Target, a bacterial UspA domain-containing protein: MKMIILAISTTRQSPKTVEYALETAKAQGAKLLGLFIVDPSLPDGIFAKLTDIGFIGDKPSEHLHQSILKEYENRATKRLMEICEMSKAKGLECETIIREGEFLKECLDVIKEKKADMVILTRAKRSYLSRFLFGSAVSELMKYAPCPVKVVEEN

Starting design, a 91-residue minibinder: NSKEEKEKEIEEAIKKILDEYQEKMAKKLEGMSLSDKIRAAKKEVKELYKLYNKSGDGSSVLSILLIKLVPSVVLDIFDLIEEIEEEEENQ

The predicted pose of the binder on its target:
């Protein structure tokens, strides 16, 4: 059975990306793997933005930094469960994985471990967090991934 | 061990309180304009951050509640700011 990875790293809804992944998996008779990669630098990006716009004046303490990551992992779990429910409603097999690490490294590792036939990414050019987390990772993934990479633009 | 069971019961009660707070906050913000949501969110973060810093030893039920609540509020506010900025760029 073919496997398609939907790889995400923010809790944005990404409706175009999710719809594309579900339709593609159904058309190919593939299993869907929801992969959420939680970047440990995420709180740094959030606090940099909040400081820049004047909401707060300081970097988070190490304790608060870790607490934000923990809460984001909880939200990641809920988001993956929502996607899995949508997959089941379309008669698809669905698996979910959460990884903590840099997007490129963790995504490549899972692609290889699961022998994925395709990976689908979301891109939101207008999202600060998307730009902060991805940087050049999308182009690098396209260069090094052992399978086709599809990037869906969410706006 | 009854000590471990009691600690687990306290953690579950804290989680329930936090879930109820988040639901009430989402409902309170429902129907507000985005600018009003931002204003309310900024005020809330400032108040929570003050309480967190004053009580922040992590040893009391109150400080445990704040440690769990503050991250959730920060993430919610950040999401709201991103939504607003994306809407402005679409103009």
């Amino acid at each position: 059975m073919k496997m398609i990875i939907l790889a995400i790293s923010t809790t944005r809804q990404s409706p175009k990306t999710v719809e594309y992944a579900l339709e593609t998996a159904k058309a190919q008779g593939a299993k869907l793997l929801g992969l959420f990669i939680v970047d440990p630098s995420l709180p740094d990006g959030i606090f940099a933005k909040l400081t820049d716009i004047g909401f707060i004046g300081d970097k988070p303490s190490e304790h608060l930094h870790q607490s934000i990551l923990k809460e984001y992992e909880n939200r990641a779990t809920k988001r993956l469960m929502e996607i899995c429910e949508m997959s089941k409603a379309k008669g698809l097999e669905c698996e979910t994985i959460i990884r903590e690490g840099e997007f490129l490294k963790e995504c490549l590792d899972v692609i290889k471990e699961k022998k994925a036939d395709m990976v689908i990414l979301t891109r939101a050019k207008r999202s600060y967090l998307s730009r902060f987390l991805f940087g050049s990772a999308v182009s690098e993934l396209m260069k090094y991934a052992p399978c086709p990479v599809k990037v869906v633009e969410e706006n | 061990n009854s000590k471990e069971e009691k600690e687990k019961e306290i953690e579950e009660a804290i989680k329930k309180i936090l879930d109820e707070y988040q639901e009430k906050m989402a409902k309170k913000l429902e129907g507000m304009s985005l600018s009003d949501k931002i204003r309310a969110a900024k005020k809330e973060v400032k108040e929570l951050y003050k309480l967190y810093n004053k009580s922040g030893d992590g040893s009391s039920v109150l400080s445990i509640l704040l440690i769990k609540l503050v991250p959730s509020v920060v993430l919610d506010i950040f999401d709201l700011i991103e939504e607003i900025e994306e809407e402005e760029e679409n103009q």

The site on the target is mostly helical, with nonpolar side chains such as Ile46, Leu64 and Ile68 joined by Phe55 and Leu129 from loops. Its charged residues include the positive Arg12, Lys49 and Arg75 and the negative Glu71. The starting binder meets this surface mainly through helix 3, supported by helix 2. All structures here are computed rather than measured, and every verdict on binding is a prediction drawn from a modeled interface.

Q: The first round makes V45Y/E82R, in helices 2 and 3 respectively. How does it compare with the starting design?

A: Predicted binding is about the same, so the start remains the running best. Binder Val45 only grazes target Ile56, whereas tyrosine rests against both Ile56 and Phe55. Binder Glu82 has a salt bridge to target Arg12 and hydrogen bonds to Ser127 and the backbone of Tyr128 and Leu129. Arginine trades these for contact with target Leu129 and Leu133 and brings a like charge near Arg12. Gains and losses may cancel.

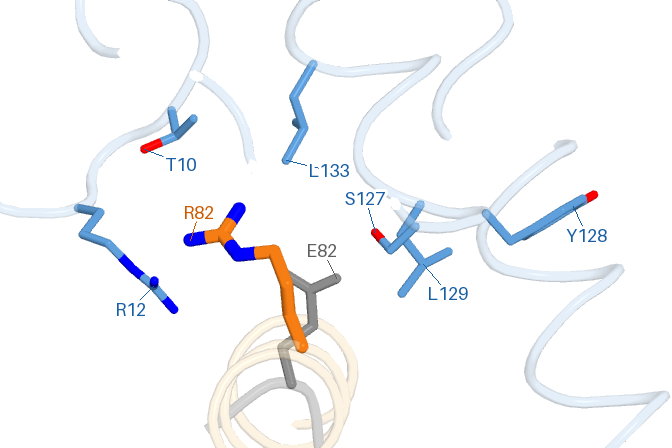
E82R near target Arg12, Leu129 and Leu133, with the old side chain gray, the new one orange and target residues blue. Each close-up shows one of several predicted models, with close polar atoms joined by dashes; the description keeps to bonds found in a majority of the models.

Q: What follows from Y49E/L75F, which puts an acid in helix 2 and an aromatic ring in helix 3?

A: The pair is expected to hurt and is dropped. Binder Tyr49 originally lies against target Leu64, while binder Leu75 nestles among target Ile68, Glu71, Tyr72 and Arg75. The variant cannot be placed reliably, so its contacts are unknown. A charge beside leucine or a ring in a snug space could each be costly.

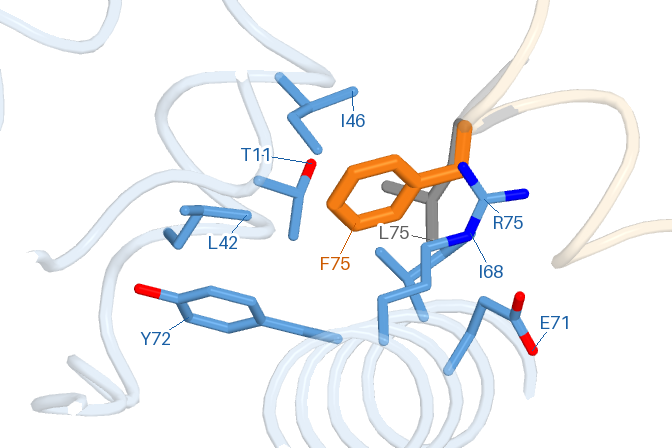
L75F amid target Ile68, Glu71, Tyr72 and Arg75.

Q: V74Q/L75W changes adjacent residues in helix 3. What is the effect?

A: This variant is predicted to bind far worse and is discarded. Binder Val74 sits at the fringe of target Ile46, Phe47, Leu50 and Ile68, an oily setting for glutamine, and tryptophan may overfill the space of binder Leu75. With no dependable model of the new complex, both explanations are tentative.

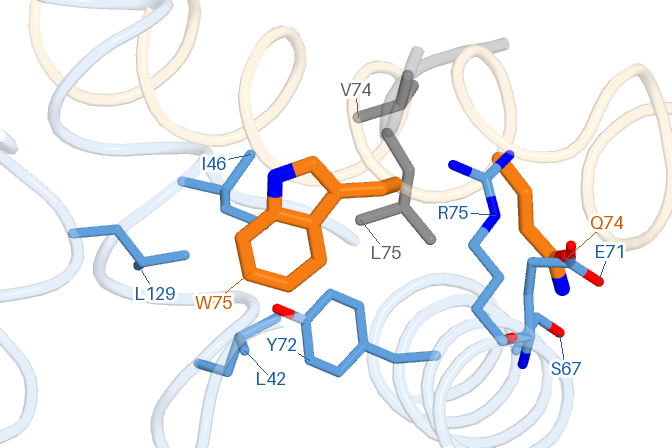
V74Q/L75W laid onto the earlier design's pose, near target Ile46, Glu71, Tyr72 and Arg75.

Q: How does the binder fare with Y52H/E82Q, in helices 2 and 3?

A: The change is computed to be unfavorable, and the start stays in place. Binder Tyr52 hydrogen-bonds to target His63, which a shorter histidine might not reach. Glutamine at binder position 82 lacks the charge for a salt bridge with target Arg12. The variant's placement is too uncertain to check either idea.

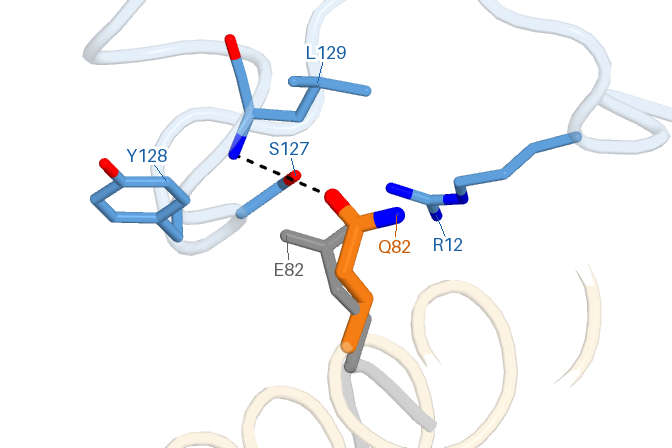
E82Q beside target Arg12, Ser127, Tyr128 and Leu129.

Q: Y49F/Y52E replaces two tyrosines in helix 2. Does it matter?

A: The pair is predicted to be tolerated, with no clear gain, and is not kept. Binder Phe49 retains contact with target Leu64 and adds Phe47, Ile56 and Pro60. Binder Glu52 hydrogen-bonds to target Ser61 in place of His63 and also touches Leu64. Added contacts need not improve a prediction.

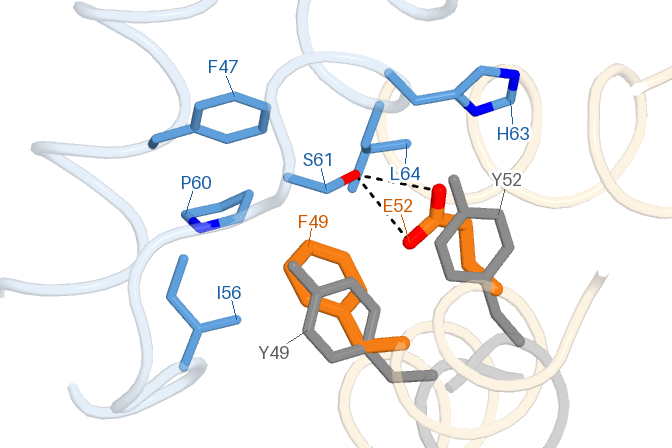
Y49F/Y52E with target Phe47, Ile56, Pro60, Ser61, His63 and Leu64.

Q: P71A/E83D removes a proline and shortens an acid, both in helix 3. What happens?

A: The design is predicted to bind far better and becomes the running best. Binder Ala71 touches target Ser67 and Ile68 just as proline does, but alanine generally suits a helix better. Nearby, binder Ile67 gains contact with target Leu64 and Ser67, and binder Val70 with target Leu64. Binder Glu83 has no lasting partner, whereas Asp83 forms a salt bridge with target Arg12. Better seating of the helix, the new charge pair or both may be responsible.

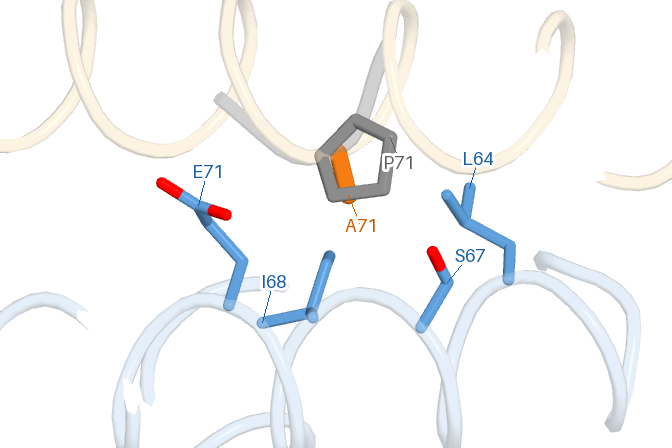
P71A facing target Leu64, Ser67, Ile68 and Glu71.

Q: On this new background, what does I67T/A71V do in helix 3?

A: It is expected to hurt, so binder Ile67 and Ala71 stay. Isoleucine spans target His63, Leu64 and Ser67, while threonine keeps only His63. Valine adds contact with target Glu71, but binder Ser72 loses its hydrogen bonds to target Arg75, and binder Leu75 parts from target Ile68. Lost nonpolar surface or a branched side chain nudging the helix could explain this.

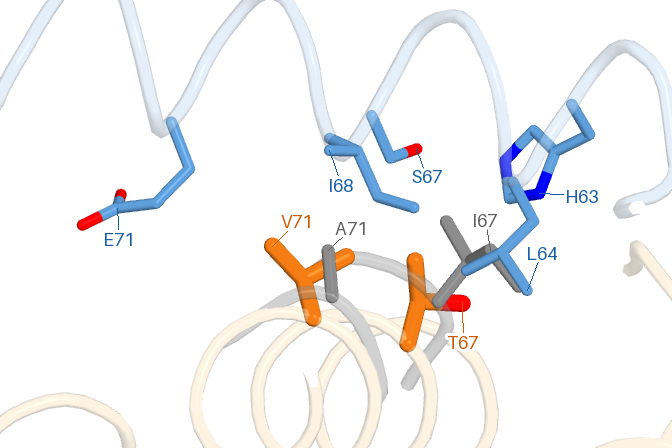
I67T/A71V along target His63, Leu64, Ser67, Ile68 and Glu71.

Q: S72D/D76W moves an acid one turn along helix 3 and puts tryptophan in its old place. What is the result?

A: The mutations are computed to be strongly unfavorable and are left behind. In the running best, target Arg75 is held by hydrogen bonds from binder Ser72 and a salt bridge from binder Asp76. The new Asp72 pairs with that arginine but also approaches the negative target Glu71, while the tryptophan hardly reaches Arg75. Repulsion and the lost Asp76 bridge plausibly outweigh the new pairing.

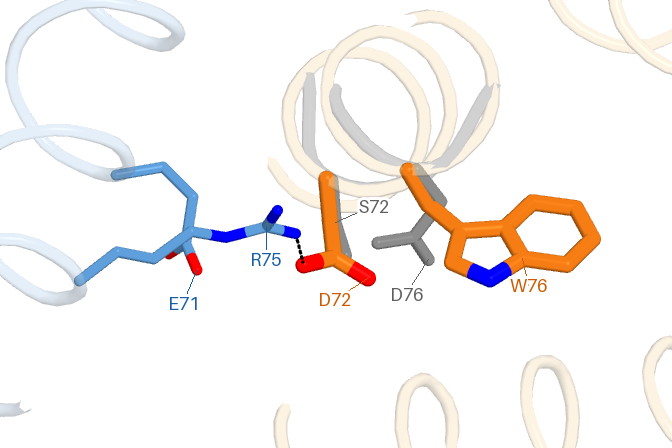
S72D/D76W next to target Glu71 and Arg75.

Q: Y49F/F78Y removes a hydroxyl from helix 2 and adds one to helix 3. How does the exchange turn out?

A: It is predicted to be advantageous, and both mutations join the running best. Binder position 49 swaps a hydrogen bond to target Ser61 for nonpolar contact with Leu64. Binder Tyr78 keeps the ring's contacts with target Ile46, Lys49 and Leu129, loses Tyr128, and hydrogen-bonds to the Leu129 backbone as binder Glu82 gives up that role. Tyrosine seems suited to an oily patch with an accessible backbone group, though neither mutation is tested alone.

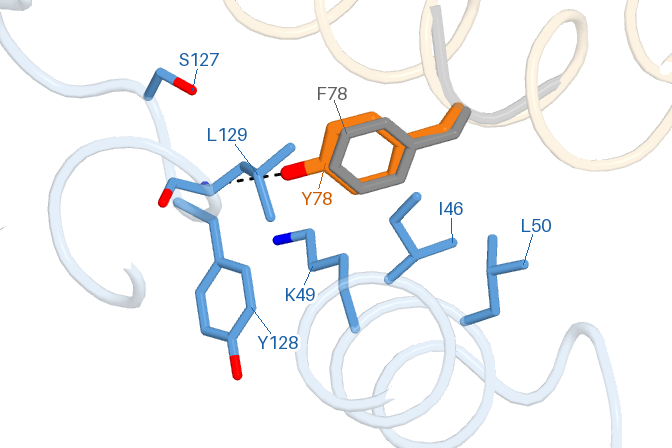
F78Y among target Ile46, Lys49, Tyr128 and Leu129.

Q: What comes of L80D/I81V, two neighbors in helix 3?

A: Predicted binding worsens, and the running best stands. Binder position 80 has no persistent target contact as either residue, and position 81 touches target Ile53 either way, so direct contacts explain little. Elsewhere, binder Asp79 loses its salt bridge to target Arg12, and binder Ser72 its backbone hydrogen bond to target Arg75. Another acid may unsettle an already acidic helix.

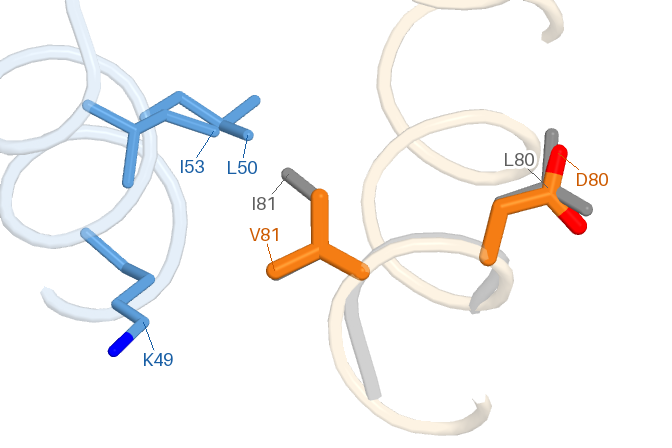
L80D/I81V with target Lys49, Leu50 and Ile53.

Q: Y52V/E82L puts aliphatic side chains in helices 2 and 3. How does it compare?

A: The pair is predicted to be very damaging and is not adopted. Binder Tyr52 now only brushes target His63, and valine has no stable contact. Binder Leu82 still leans on target Arg12 but loses glutamate's salt bridge to it and the hydrogen bond to Ser127. Binder Gln22 also loses a hydrogen bond to target Glu71. This round cannot show which mutation carries the cost.

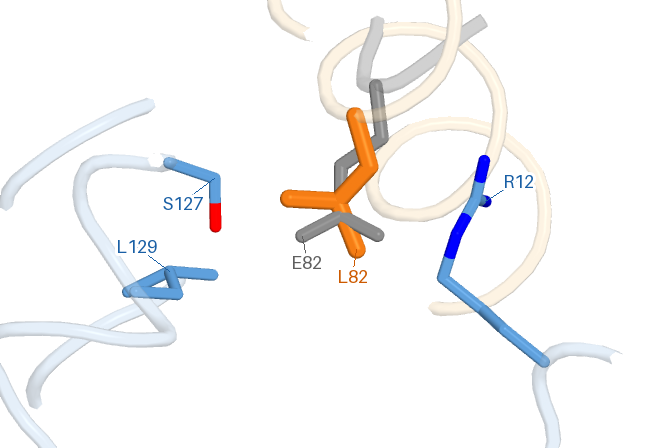
E82L near target Arg12, Ser127 and Leu129.

Q: What is the effect of trimming two helix 3 side chains with Y78F/I81V?

A: The variant is predicted to bind far worse, so binder Tyr78 and Ile81 remain. Phenylalanine adds contact with target Leu50 and Tyr128 but cannot hydrogen-bond to the Leu129 backbone. Valine keeps target Ile53 and adds Phe55. The lost hydrogen bond is a plausible cause, although I81V appears in an earlier setback and may share the blame.

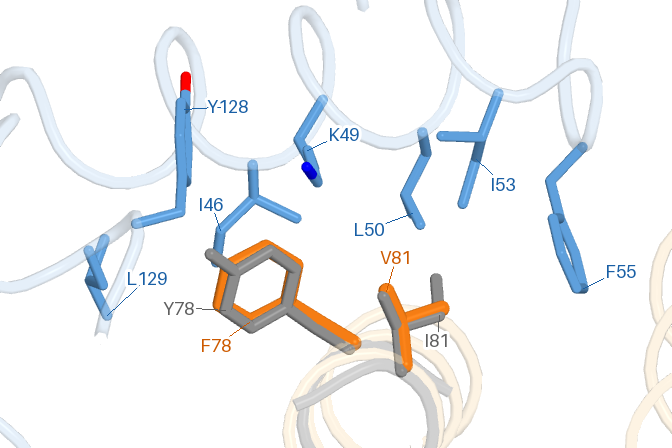
Y78F/I81V with target Ile46, Leu50, Ile53, Phe55, Tyr128 and Leu129.

Q: A71L/Y78I enlarges one helix 3 residue and takes the ring from another. What happens?

A: This is expected to hurt greatly and is set aside. The binder shifts on the target, with its Leu71 meeting target Glu71, Tyr72 and Arg75 instead of Ser67 and Ile68. Binder Ile78 keeps target Ile46 and Lys49 but loses Leu129, hydrogen bond included, and binder Ile67 and Val70 leave target Leu64. Together with A71V, this suggests little spare room at binder position 71.

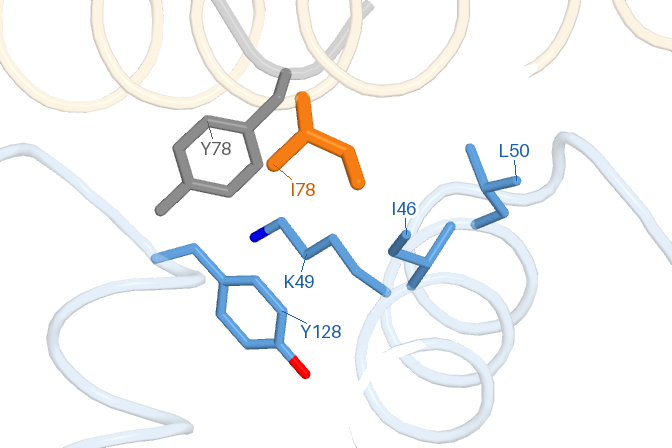
Y78I near target Ile46, Lys49, Leu50 and Tyr128, with the old binder laid onto the new pose.

Q: How does F49R/I67V, in helices 2 and 3, affect the design?

A: It is computed to be highly unfavorable, and neither mutation is kept. Binder Phe49 rests on target Leu64, whereas arginine finds no lasting partner. Valine, a carbon smaller than binder Ile67, only skims target His63, Leu64 and Ser67. Both changes take nonpolar cover from target Leu64, which may account for the loss.

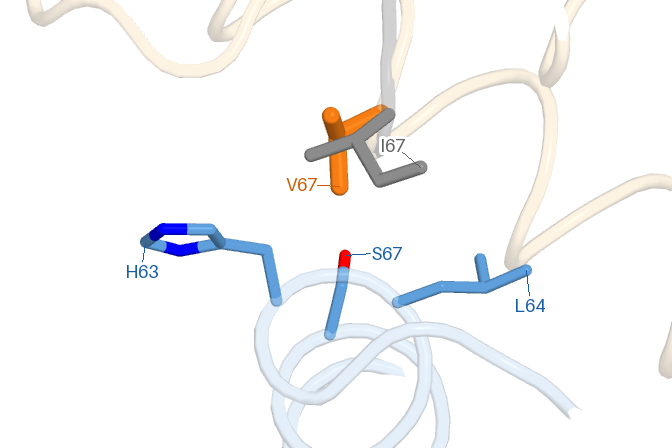
I67V opposite target His63, Leu64 and Ser67.

Q: Q22A/E85Q shortens a side chain in helix 1 and neutralizes one in helix 3. What is the outcome?

A: Much weaker binding is predicted, leaving the running best unchanged. Alanine cannot make the hydrogen bond from binder Gln22 to target Glu71. Binder Glu85 forms a salt bridge with target Lys49, which glutamine scarcely contacts. At least one of these polar links appears to matter.

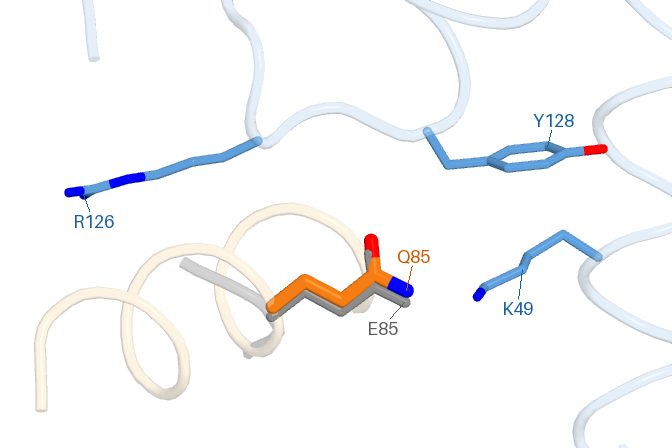
E85Q with target Lys49, Arg126 and Tyr128.

Q: What does V70P/E86A do, at two well-separated points of helix 3?

A: The pair is predicted to be severely damaging and is dropped. Binder Val70 contacts target Leu64, and binder Glu86 pairs with target Arg12. Proline may distort the helix, and alanine cannot form a salt bridge, but there is no trustworthy placement of the variant to confirm either cause.

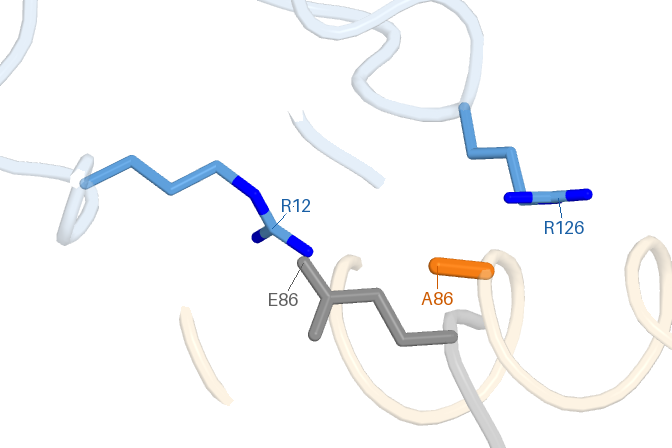
E86A beside target Arg12 and Arg126.

Q: E82L/E89A makes two glutamates of helix 3 nonpolar. How does the design respond?

A: The change is expected to help and gives a new running best. Binder Leu82 again lies against target Arg12, without the salt bridge or the Ser127 hydrogen bond, and binder Ala89 gives up a salt bridge to target Arg126. Binder Lys42 gains contact with target Ile53, while binder Phe49 leaves target Leu64. Binder Tyr78 reaches target Leu42 but loses its hydrogen bond to Leu129, so that bond seems dispensable here.

These contacts do not clearly explain the gain. Since E82L fares so differently with Y52V on the same background, its partner matters: Y52V may be costly, E89A may be beneficial, or both.

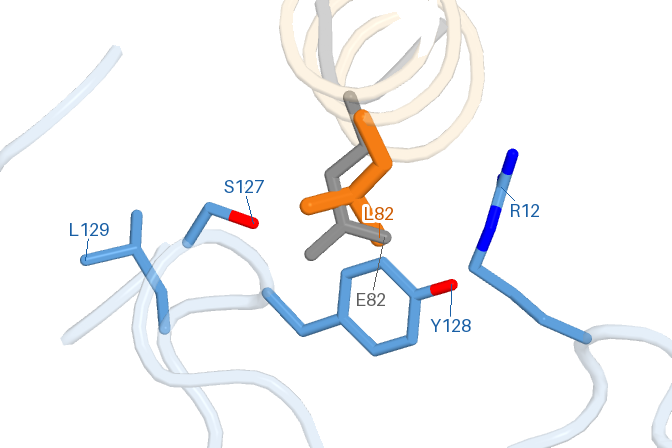
E82L with target Arg12, Ser127, Tyr128 and Leu129.

The overall best design carries Y49F/P71A/F78Y/E82L/E83D/E89A and is predicted to bind far better than the start, with a confidently modeled interface.

Final sequence: NSKEEKEKEIEEAIKKILDEYQEKMAKKLEGMSLSDKIRAAKKEVKELFKLYNKSGDGSSVLSILLIKLVASVVLDIYDLILDIEEEEANQ

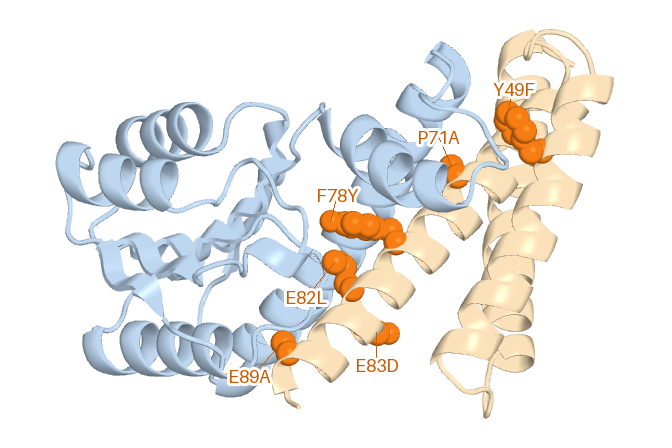
The whole final complex, with the target pale blue, the binder pale orange and side chains that differ from the start as orange spheres.

Against this target, the predictions favor an interface carried by a closely fitting nonpolar face on helix 3. Binder Ile67 and Val70 cover target Leu64, while a small Ala71 and medium-sized Val74 and Leu75 meet target Ile68. Binder position 78 favors an aromatic ring, apparently tyrosine, against target Leu42, Ile46 and Leu129, with isoleucine nearby at binder position 81.

Around that face, they favor polar partners for the target's charges: binder Ser72 and Asp76 for target Arg75, binder Asp79, Asp83 and Glu86 for target Arg12, binder Glu85 for target Lys49, and binder Gln22 for target Glu71. Not every salt bridge is needed, since the binder accepts Leu82 together with Ala89.

Because the mutations come in pairs, the cautions for single positions are inferences. The predictions argue against bulkier residues at binder positions 71 and 75, smaller ones at 67 and 81, a charge at 49, proline at 70, and an acid at 72 close to target Glu71.